Designing a minibinder against a putative pterin-4-alpha-carbinolamine dehydratase

The target is a putative pterin-4-alpha-carbinolamine dehydratase from Rhodospirillales.

Target sequence: MSDRLVGAHRQTALKELHGWSEVLERDAIRKTYHFADFPAAWGFMNQVALLAEKTGHHPEWFNDLGRVEVILYTRSADAVTPADIEFAHRLDQMAPLHDR

Starting binder: DPFALREVTFEEAEAELVARFGPGVREALRRVRRLVEEDPSRRVFVQPFFSAASDDPDGIRGAVIVLSPDGRIALLIV

A model of the two together, with the target as the first chain:
Amino acid sequence: MSDRLVGAHRQTALKELHGWSEVLERDAIRKTYHFADFPAAWGFMNQVALLAEKTGHHPEWFNDLGRVEVILYTRSADAVTPADIEFAHRLDQMAPLHDR
Amino acid sequence: DPFALREVTFEEAEAELVARFGPGVREALRRVRRLVEEDPSRRVFVQPFFSAASDDPDGIRGAVIVLSPDGRIALLIV
């Protein structure tokens, strides 16, 4: 029933990501992206919003100036699932090279 | 208007979001907390959305806005 990513499969998936870390005391992963300014950050956020709408998978996120922090987990599972890993890879493909 | 922005204290925003989204949302709120702690003159607003969804938790959204005296805005979306 649960699609929760655990054990060796979880560790393998996380090793394939860059800059994503587990959130302390929460089954979620987090990454901060850095942009030159707010317009660049906002552009990234709009692309992520379109992806989220297309896939039905929405992050928790925070923006302040050129900083965008993204937290991923699957709310129905209250945990990280393979969908979160796939979403993280898609975000990295849209990010500046220095945050990939 | 249940969707209008409401000015609140940080503590009120945290309590409301935890009640609606669970205690894990405190981690998302840590950056909001830091901004308010750095400058207590910053103002905090909430606009929580709620939709009843079966297995579509992405229909449940909330927003927290932090406004600095100089007009700078930070945004949290849950």
């Amino acid at each position: 029933m649960s699609d929760r990513l655990v054990g060796a499969h979880r560790q393998t998936a996380l090793k394939e990501l860059h800059g994503w870390s587990e959130v302390l005391e929460r089954d979620a992963i987090r990454k901060t992206y850095h942009f030159a300014d707010f317009p660049a950050a906002w552009g990234f956020m709009n692309q992520v919003a379109l992806l989220a709408e297309k896939t039905g998978h929405h992050p928790e996120w925070f923006n302040d100036l050129g900083r965008v922090e993204v937290i991923l987990y699957t709310r129905s599972a209250d945990a990280v699932t393979p969908a979160d890993i796939e979403f993280a890879h898609r975000l990295d493909q849209m990010a500046p090279l220095h945050d990939r | 208007d249940p969707f209008a922005l409401r000015e609140v204290t940080f503590e009120e925003a945290e309590a409301e979001l935890v009640a609606r989204f669970g205690p894990g949302v405190r981690e998302a709120l840590r950056r909001v907390r830091r901004l308010v702690e750095e400058d207590p003159s910053r103002r905090v607003f909430v606009q929580p959305f709620f939709s009843a969804a079966s297995d579509d938790p992405d229909g449940i959204r909330g927003a927290v806005i932090v406004l600095s005296p100089d007009g700078r805005i930070a945004l949290l979306i849950v």

None of these binders has been made or tested, so every structure and binding outcome is a prediction.

Problem: Do R30A and R72L together help or harm the starting binder's predicted binding?

Solution: They harm it, and the start remains the best design so far. The substitutions remove positive charges from the binder's second helix and third strand. Neither version docks convincingly, so contacts cannot explain the difference.

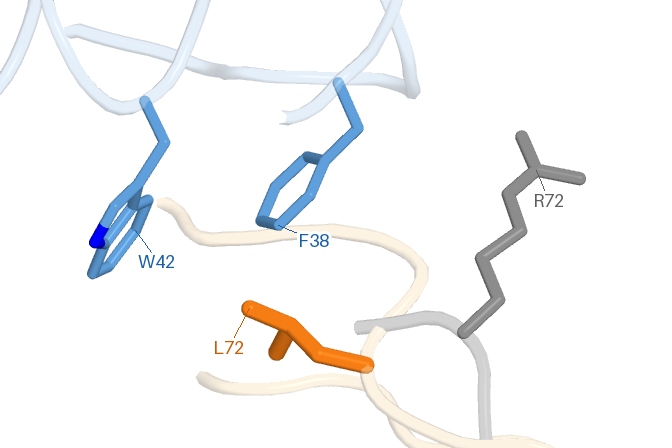
R72L near target Phe38 and Trp42, with the old binder overlaid on the new pose, the old side chain gray, the new one orange and target residues blue. Here and below, any dashes link polar atoms that lie close in one sampled model; the text counts only contacts that most of the models share.

Problem: Is R31P a gain, a loss or neutral for predicted binding?

Solution: A gain, and it is kept. The binder now finds a credible pose, with Pro31 in its second helix resting on target Phe62. A compact nonpolar ring probably suits this aromatic surface better than a long, charged arginine.

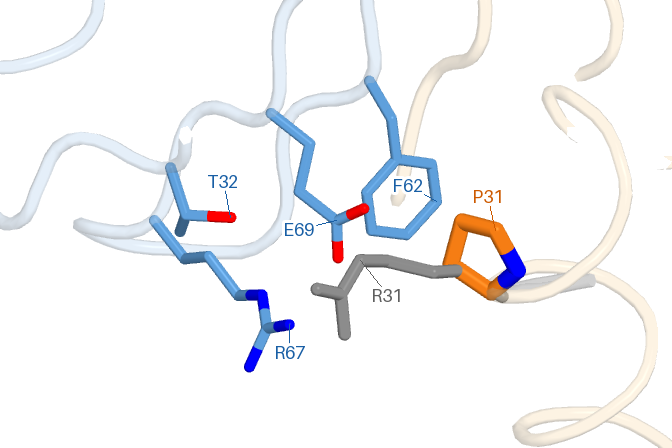
R31P with target Thr32, Phe62, Arg67 and Glu69.

Problem: Is binding predicted to be tighter or looser after D56G and G62F?

Solution: Tighter, and both carry forward. In the binder, Gly56 only grazes target Arg75, and second-strand Phe62 makes no lasting contact. Nearby, binder Ala53 gains a backbone hydrogen bond to target His58, while binder Asp55 bonds backbone to backbone with target Gly56 and meets Arg75. Glycine's flexibility may let the loop settle, though either substitution could be responsible.

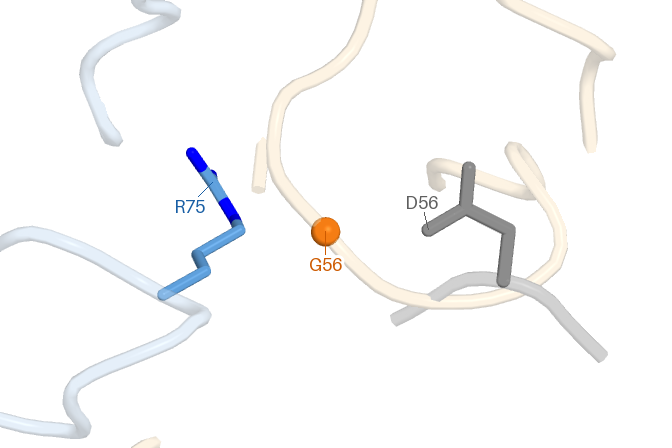
D56G near target Arg75, with the old binder overlaid on the new pose.

Problem: Do P31L and L76M help or harm predicted binding?

Solution: They harm it greatly and are dropped. Binder Pro31 and third-strand Leu76 both lie against target Phe62, and with larger replacements the design has no reliable pose. This patch may need a close fit.

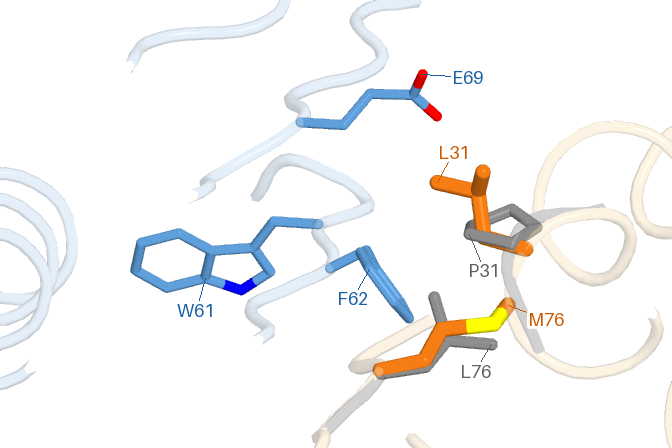
P31L and L76M with target Trp61, Phe62 and Glu69.

Problem: Would you label the P57G, L75A variant a predicted gain, loss or neutral?

Solution: A gain, making it the best design so far. Binder loop position 57 has no stable contact either way, and Ala75 keeps leucine's backbone hydrogen bond to target Asn63. Binder Asp55 even loses its salt bridge to target Arg75, so the contacts leave this improvement unexplained.

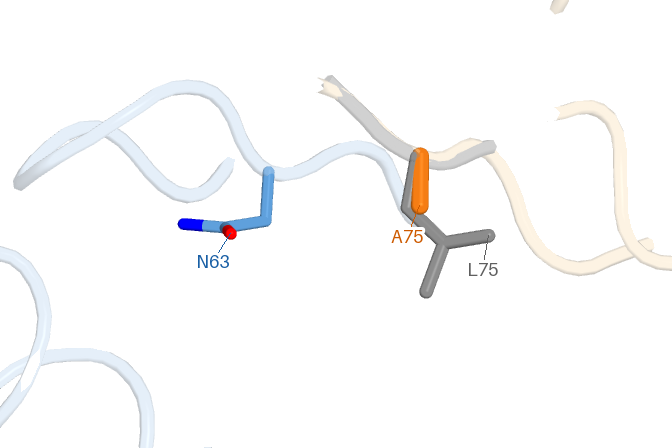
L75A beside target Asn63.

Problem: Tighter or looser predicted binding after A52V and R61S?

Solution: Much looser, so neither stays. Binder loop residue Ala52 brushes target Glu53 and His58, while second-strand Arg61 hydrogen-bonds to His58 and the backbone of target Pro59. The variant no longer docks convincingly. Serine may be too short to replace arginine, or branched valine may crowd the loop.

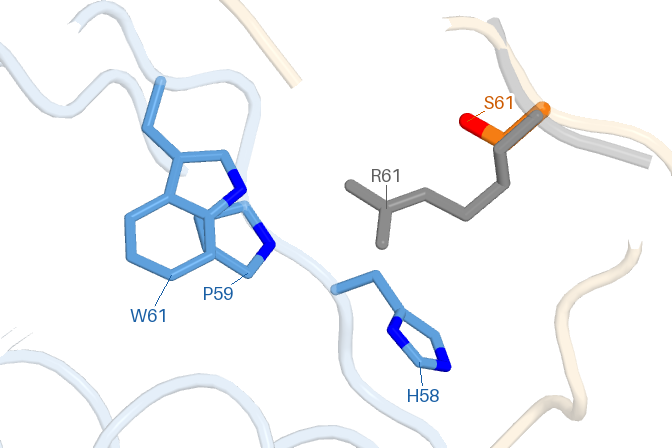
R61S overlaid on the earlier pose, with target His58, Pro59 and Trp61.

Problem: Do F50H and S54D help or harm the binder's modelled binding?

Solution: They help greatly, and both are kept. Binder Ser54 only skims target Gly56, whereas Asp54 hydrogen-bonds to the side chain and backbone of target His58 and forms a salt bridge with Arg75. Binder Asp55 shifts from target Arg75 to Ser76. First-strand position 50 has no lasting contact before or after, so the well-matched carboxylate is the likelier cause, though it is not tested alone.

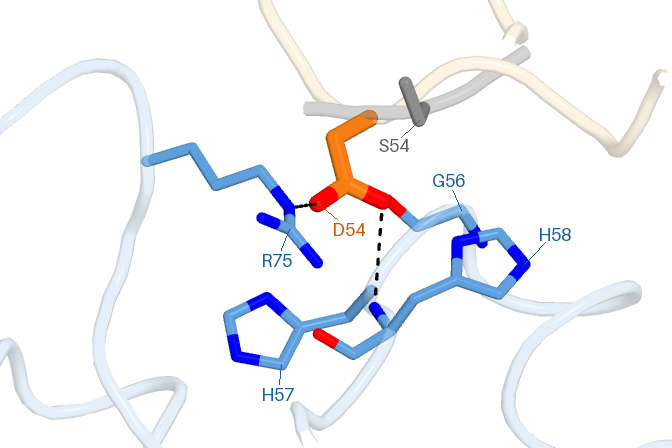
S54D with target Gly56, His57, His58 and Arg75.

Problem: Are A74R and I77K a gain, a loss or neutral for predicted binding?

Solution: A large loss, and both are discarded. On the binder's third strand, Ala74 nestles against target Phe62 and Asp64, while Ile77 lies on Trp61 and pairs with its backbone. The variant has no dependable pose, perhaps because long, charged side chains suit these aromatic surfaces poorly.

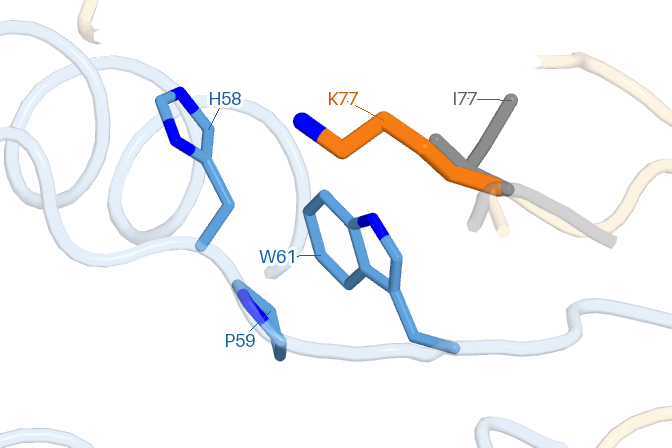
I77K overlaid on the earlier pose, with target His58, Pro59 and Trp61.

Problem: Is binding expected to be tighter or looser after A52P?

Solution: Looser, so alanine stays. Binder Pro52 still touches target Glu53 but loses alanine's backbone hydrogen bond to it, as fits a residue with no amide hydrogen. Binder Ser51 also loses its bonds to target Glu53 and His58, and binder Asp54 its bond to the His58 side chain, suggesting a distorted loop.

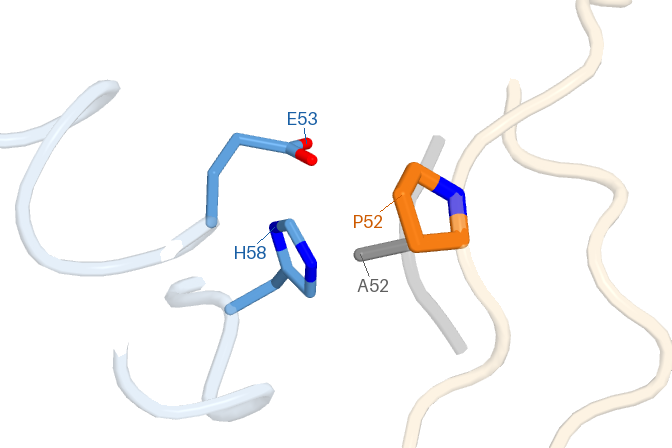
A52P with target Glu53 and His58.

Problem: Does A28R help or harm predicted binding?

Solution: It harms it badly and is rejected. Ala28, in the binder's second helix, sits against target Glu60. Arginine adds a salt bridge there but approaches the like charge of target Arg26. Along the helix, binder Gly24, Glu27 and Pro31 lose contact with target Arg26, Val23 and Glu69, respectively. Bulk and repulsion probably displace the helix.

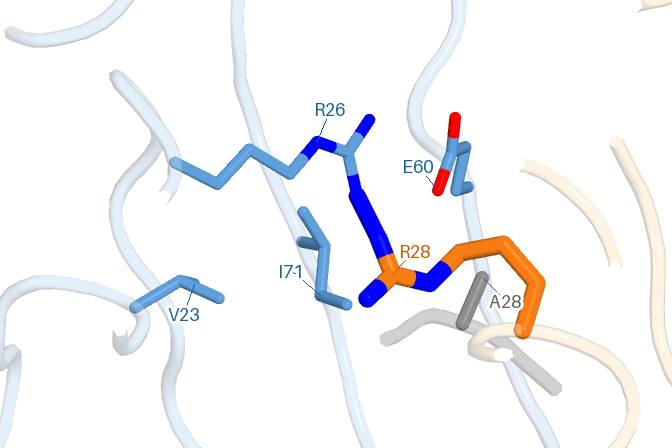
A28R with target Val23, Arg26, Glu60 and Ile71.

Problem: Would you label L76M with I77M a predicted gain, loss or neutral?

Solution: A loss, and the pair is dropped. Binder Met76 still meets target Phe62, and Met77 retains both side-chain and backbone contact with target Trp61. The contacts offer no explanation, though flexible methionines may fit less snugly than branched leucine and isoleucine.

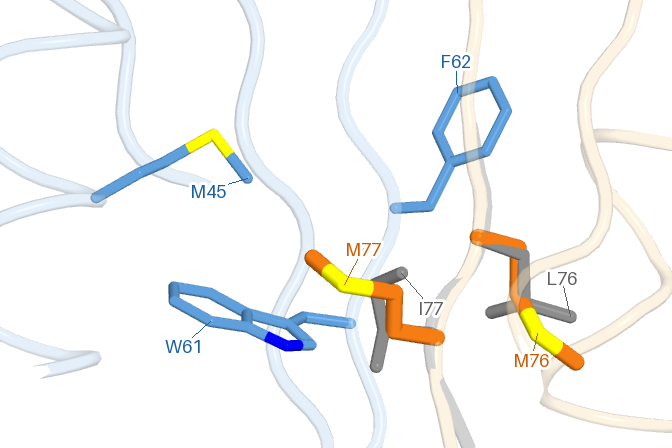
L76M and I77M with target Met45, Trp61 and Phe62.

Problem: Tighter or looser modelled binding after S51A and A74N?

Solution: Far looser, so neither is kept. Binder Asn74 stays on target Phe62 and adds hydrogen bonds to Asp64 and the Asn63 backbone. However, binder Ala51 lacks the hydroxyl that bonds to target Glu53 and His58, and binder Asp54 fits less closely against target Arg75. The weakened loop may outweigh the new bonds, or asparagine may itself be too large.

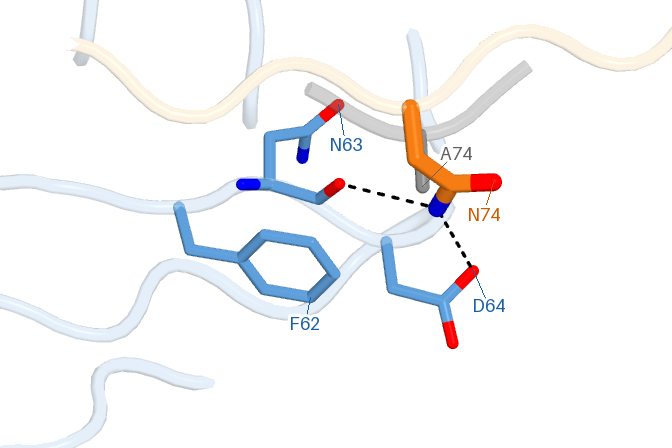
A74N with target Phe62, Asn63 and Asp64.

Problem: Do V25F and A28R together help or harm predicted binding?

Solution: They harm it severely and are set aside. In the binder's second helix, Phe25 loses valine's faint contact with target Arg26 and Glu60. Binder Arg28 bridges to Glu60 and hydrogen-bonds to target Tyr73, but again nears Arg26. The same helix contacts vanish as with A28R alone, so arginine is probably enough to explain the loss.

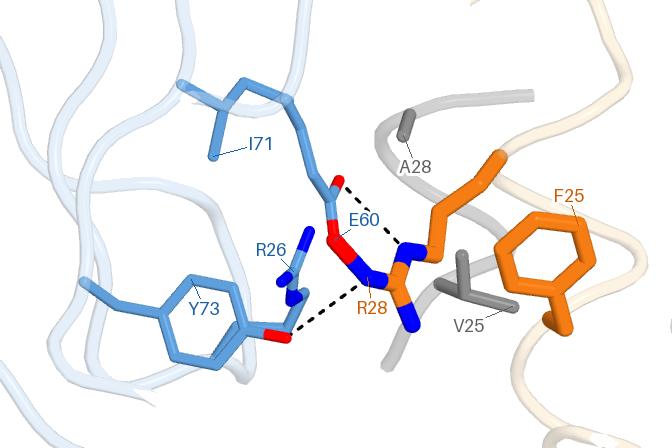
V25F and A28R with target Arg26, Glu60, Ile71 and Tyr73.

Problem: Is the G24R, E27Y variant a gain, a loss or neutral for expected binding?

Solution: A large loss, and it is not kept. Binder Arg24 retains glycine's backbone bond to target Arg26 and reaches Tyr73, but puts positive charge beside Arg26. Binder Tyr27 keeps glutamate's contacts with target Val23 and Ile71 and hydrogen-bonds to target Arg30, while binder Pro31 leaves target Glu69. Repulsion or crowding along the helix may cancel the added contacts.

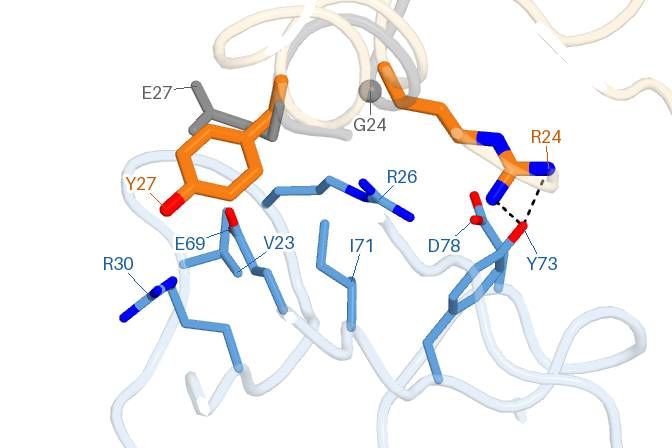
G24R and E27Y with target Val23, Arg26, Arg30, Ile71 and Tyr73.

Problem: Is binding predicted to be tighter or looser after G56D and A75L?

Solution: Looser, so these reversions are dropped. Binder Leu75 keeps the backbone bond to target Asn63, and binder Asp56 gains contact with target Arg75. Yet binder Asp54 loses its hydrogen bonds to target His58, and binder Ala52 sits less closely on target Glu53. The loop may need glycine's freedom, although leucine could also contribute.

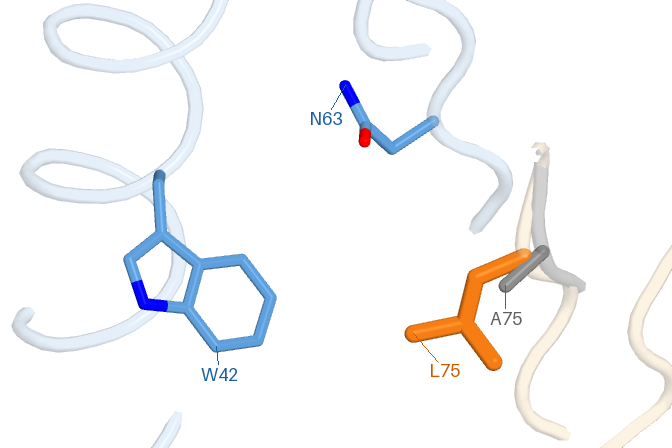
A75L with target Trp42 and Asn63.

Problem: Do E27Q and L76M help or harm modelled binding?

Solution: They harm it greatly, and neither stays. Binder Gln27 keeps target Val23 but trades Ile71 for Leu24, while binder Met76 spreads from target Phe62 onto Glu60 and Trp61. Binder Asp54 loses its bond to the target His58 backbone and its close fit against Arg75, suggesting that the whole binder shifts.

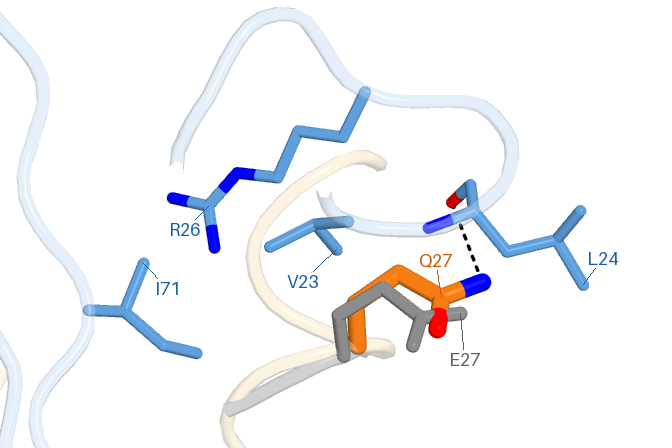
E27Q with target Val23, Leu24, Arg26 and Ile71.

Problem: Would you label D54S with I77V a predicted gain, loss or neutral?

Solution: A loss, leaving the best design so far unchanged. Binder Val77 preserves isoleucine's contacts with target Trp61. Binder Ser54 merely touches target His58, giving up aspartate's hydrogen bonds and its salt bridge to target Arg75, and binder Ser51 also loses its His58 bond. The missing carboxylate is the likelier cause.

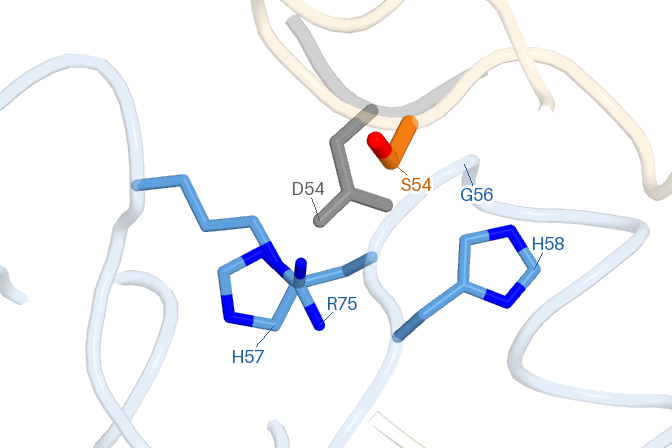
D54S with target Gly56, His57, His58 and Arg75.

The best design overall carries R31P, F50H, S54D, D56G, P57G, G62F and L75A. It has a confidently modelled interface and is predicted to bind far better than the start.

Final sequence: DPFALREVTFEEAEAELVARFGPGVREALRPVRRLVEEDPSRRVFVQPFHSAADDGGDGIRFAVIVLSPDGRIAALIV

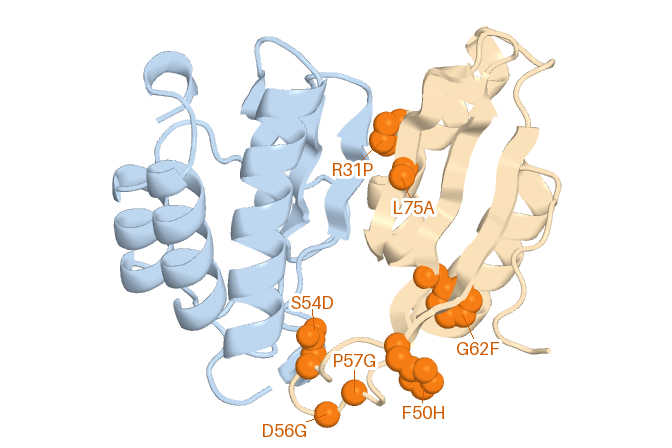
The final complex, with the target pale blue, the binder pale orange and side chains that differ from the start as orange spheres.

The predictions favor a binder whose third strand pairs with the target's backbone, joining binder Ala75 to target Asn63 and binder Ile77 to target Trp61. Target Phe62 wants close nonpolar cover, supplied by binder Pro31, Val32, Leu35, Ala74 and Leu76. At the edge, binder Arg72 forms a salt bridge with target Asp64.

Around target Glu53, His58 and Arg75, the predictions favor a polar binder loop with a hydroxyl at 51, a free backbone amide at 52, a carboxylate at 54 and probably glycine at 56, supported by binder Arg61. Near target Arg26 and Glu60, they favor small residues at binder positions 24 and 28, with Glu27 against target Val23 and Ile71.

They disfavor arginine beside target Arg26 and proline at binder position 52. Although tested only in pairs, longer side chains at binder positions 74, 76 and 77 also fare poorly. A new salt bridge or hydrogen bond seems worthwhile only when the surrounding contacts survive.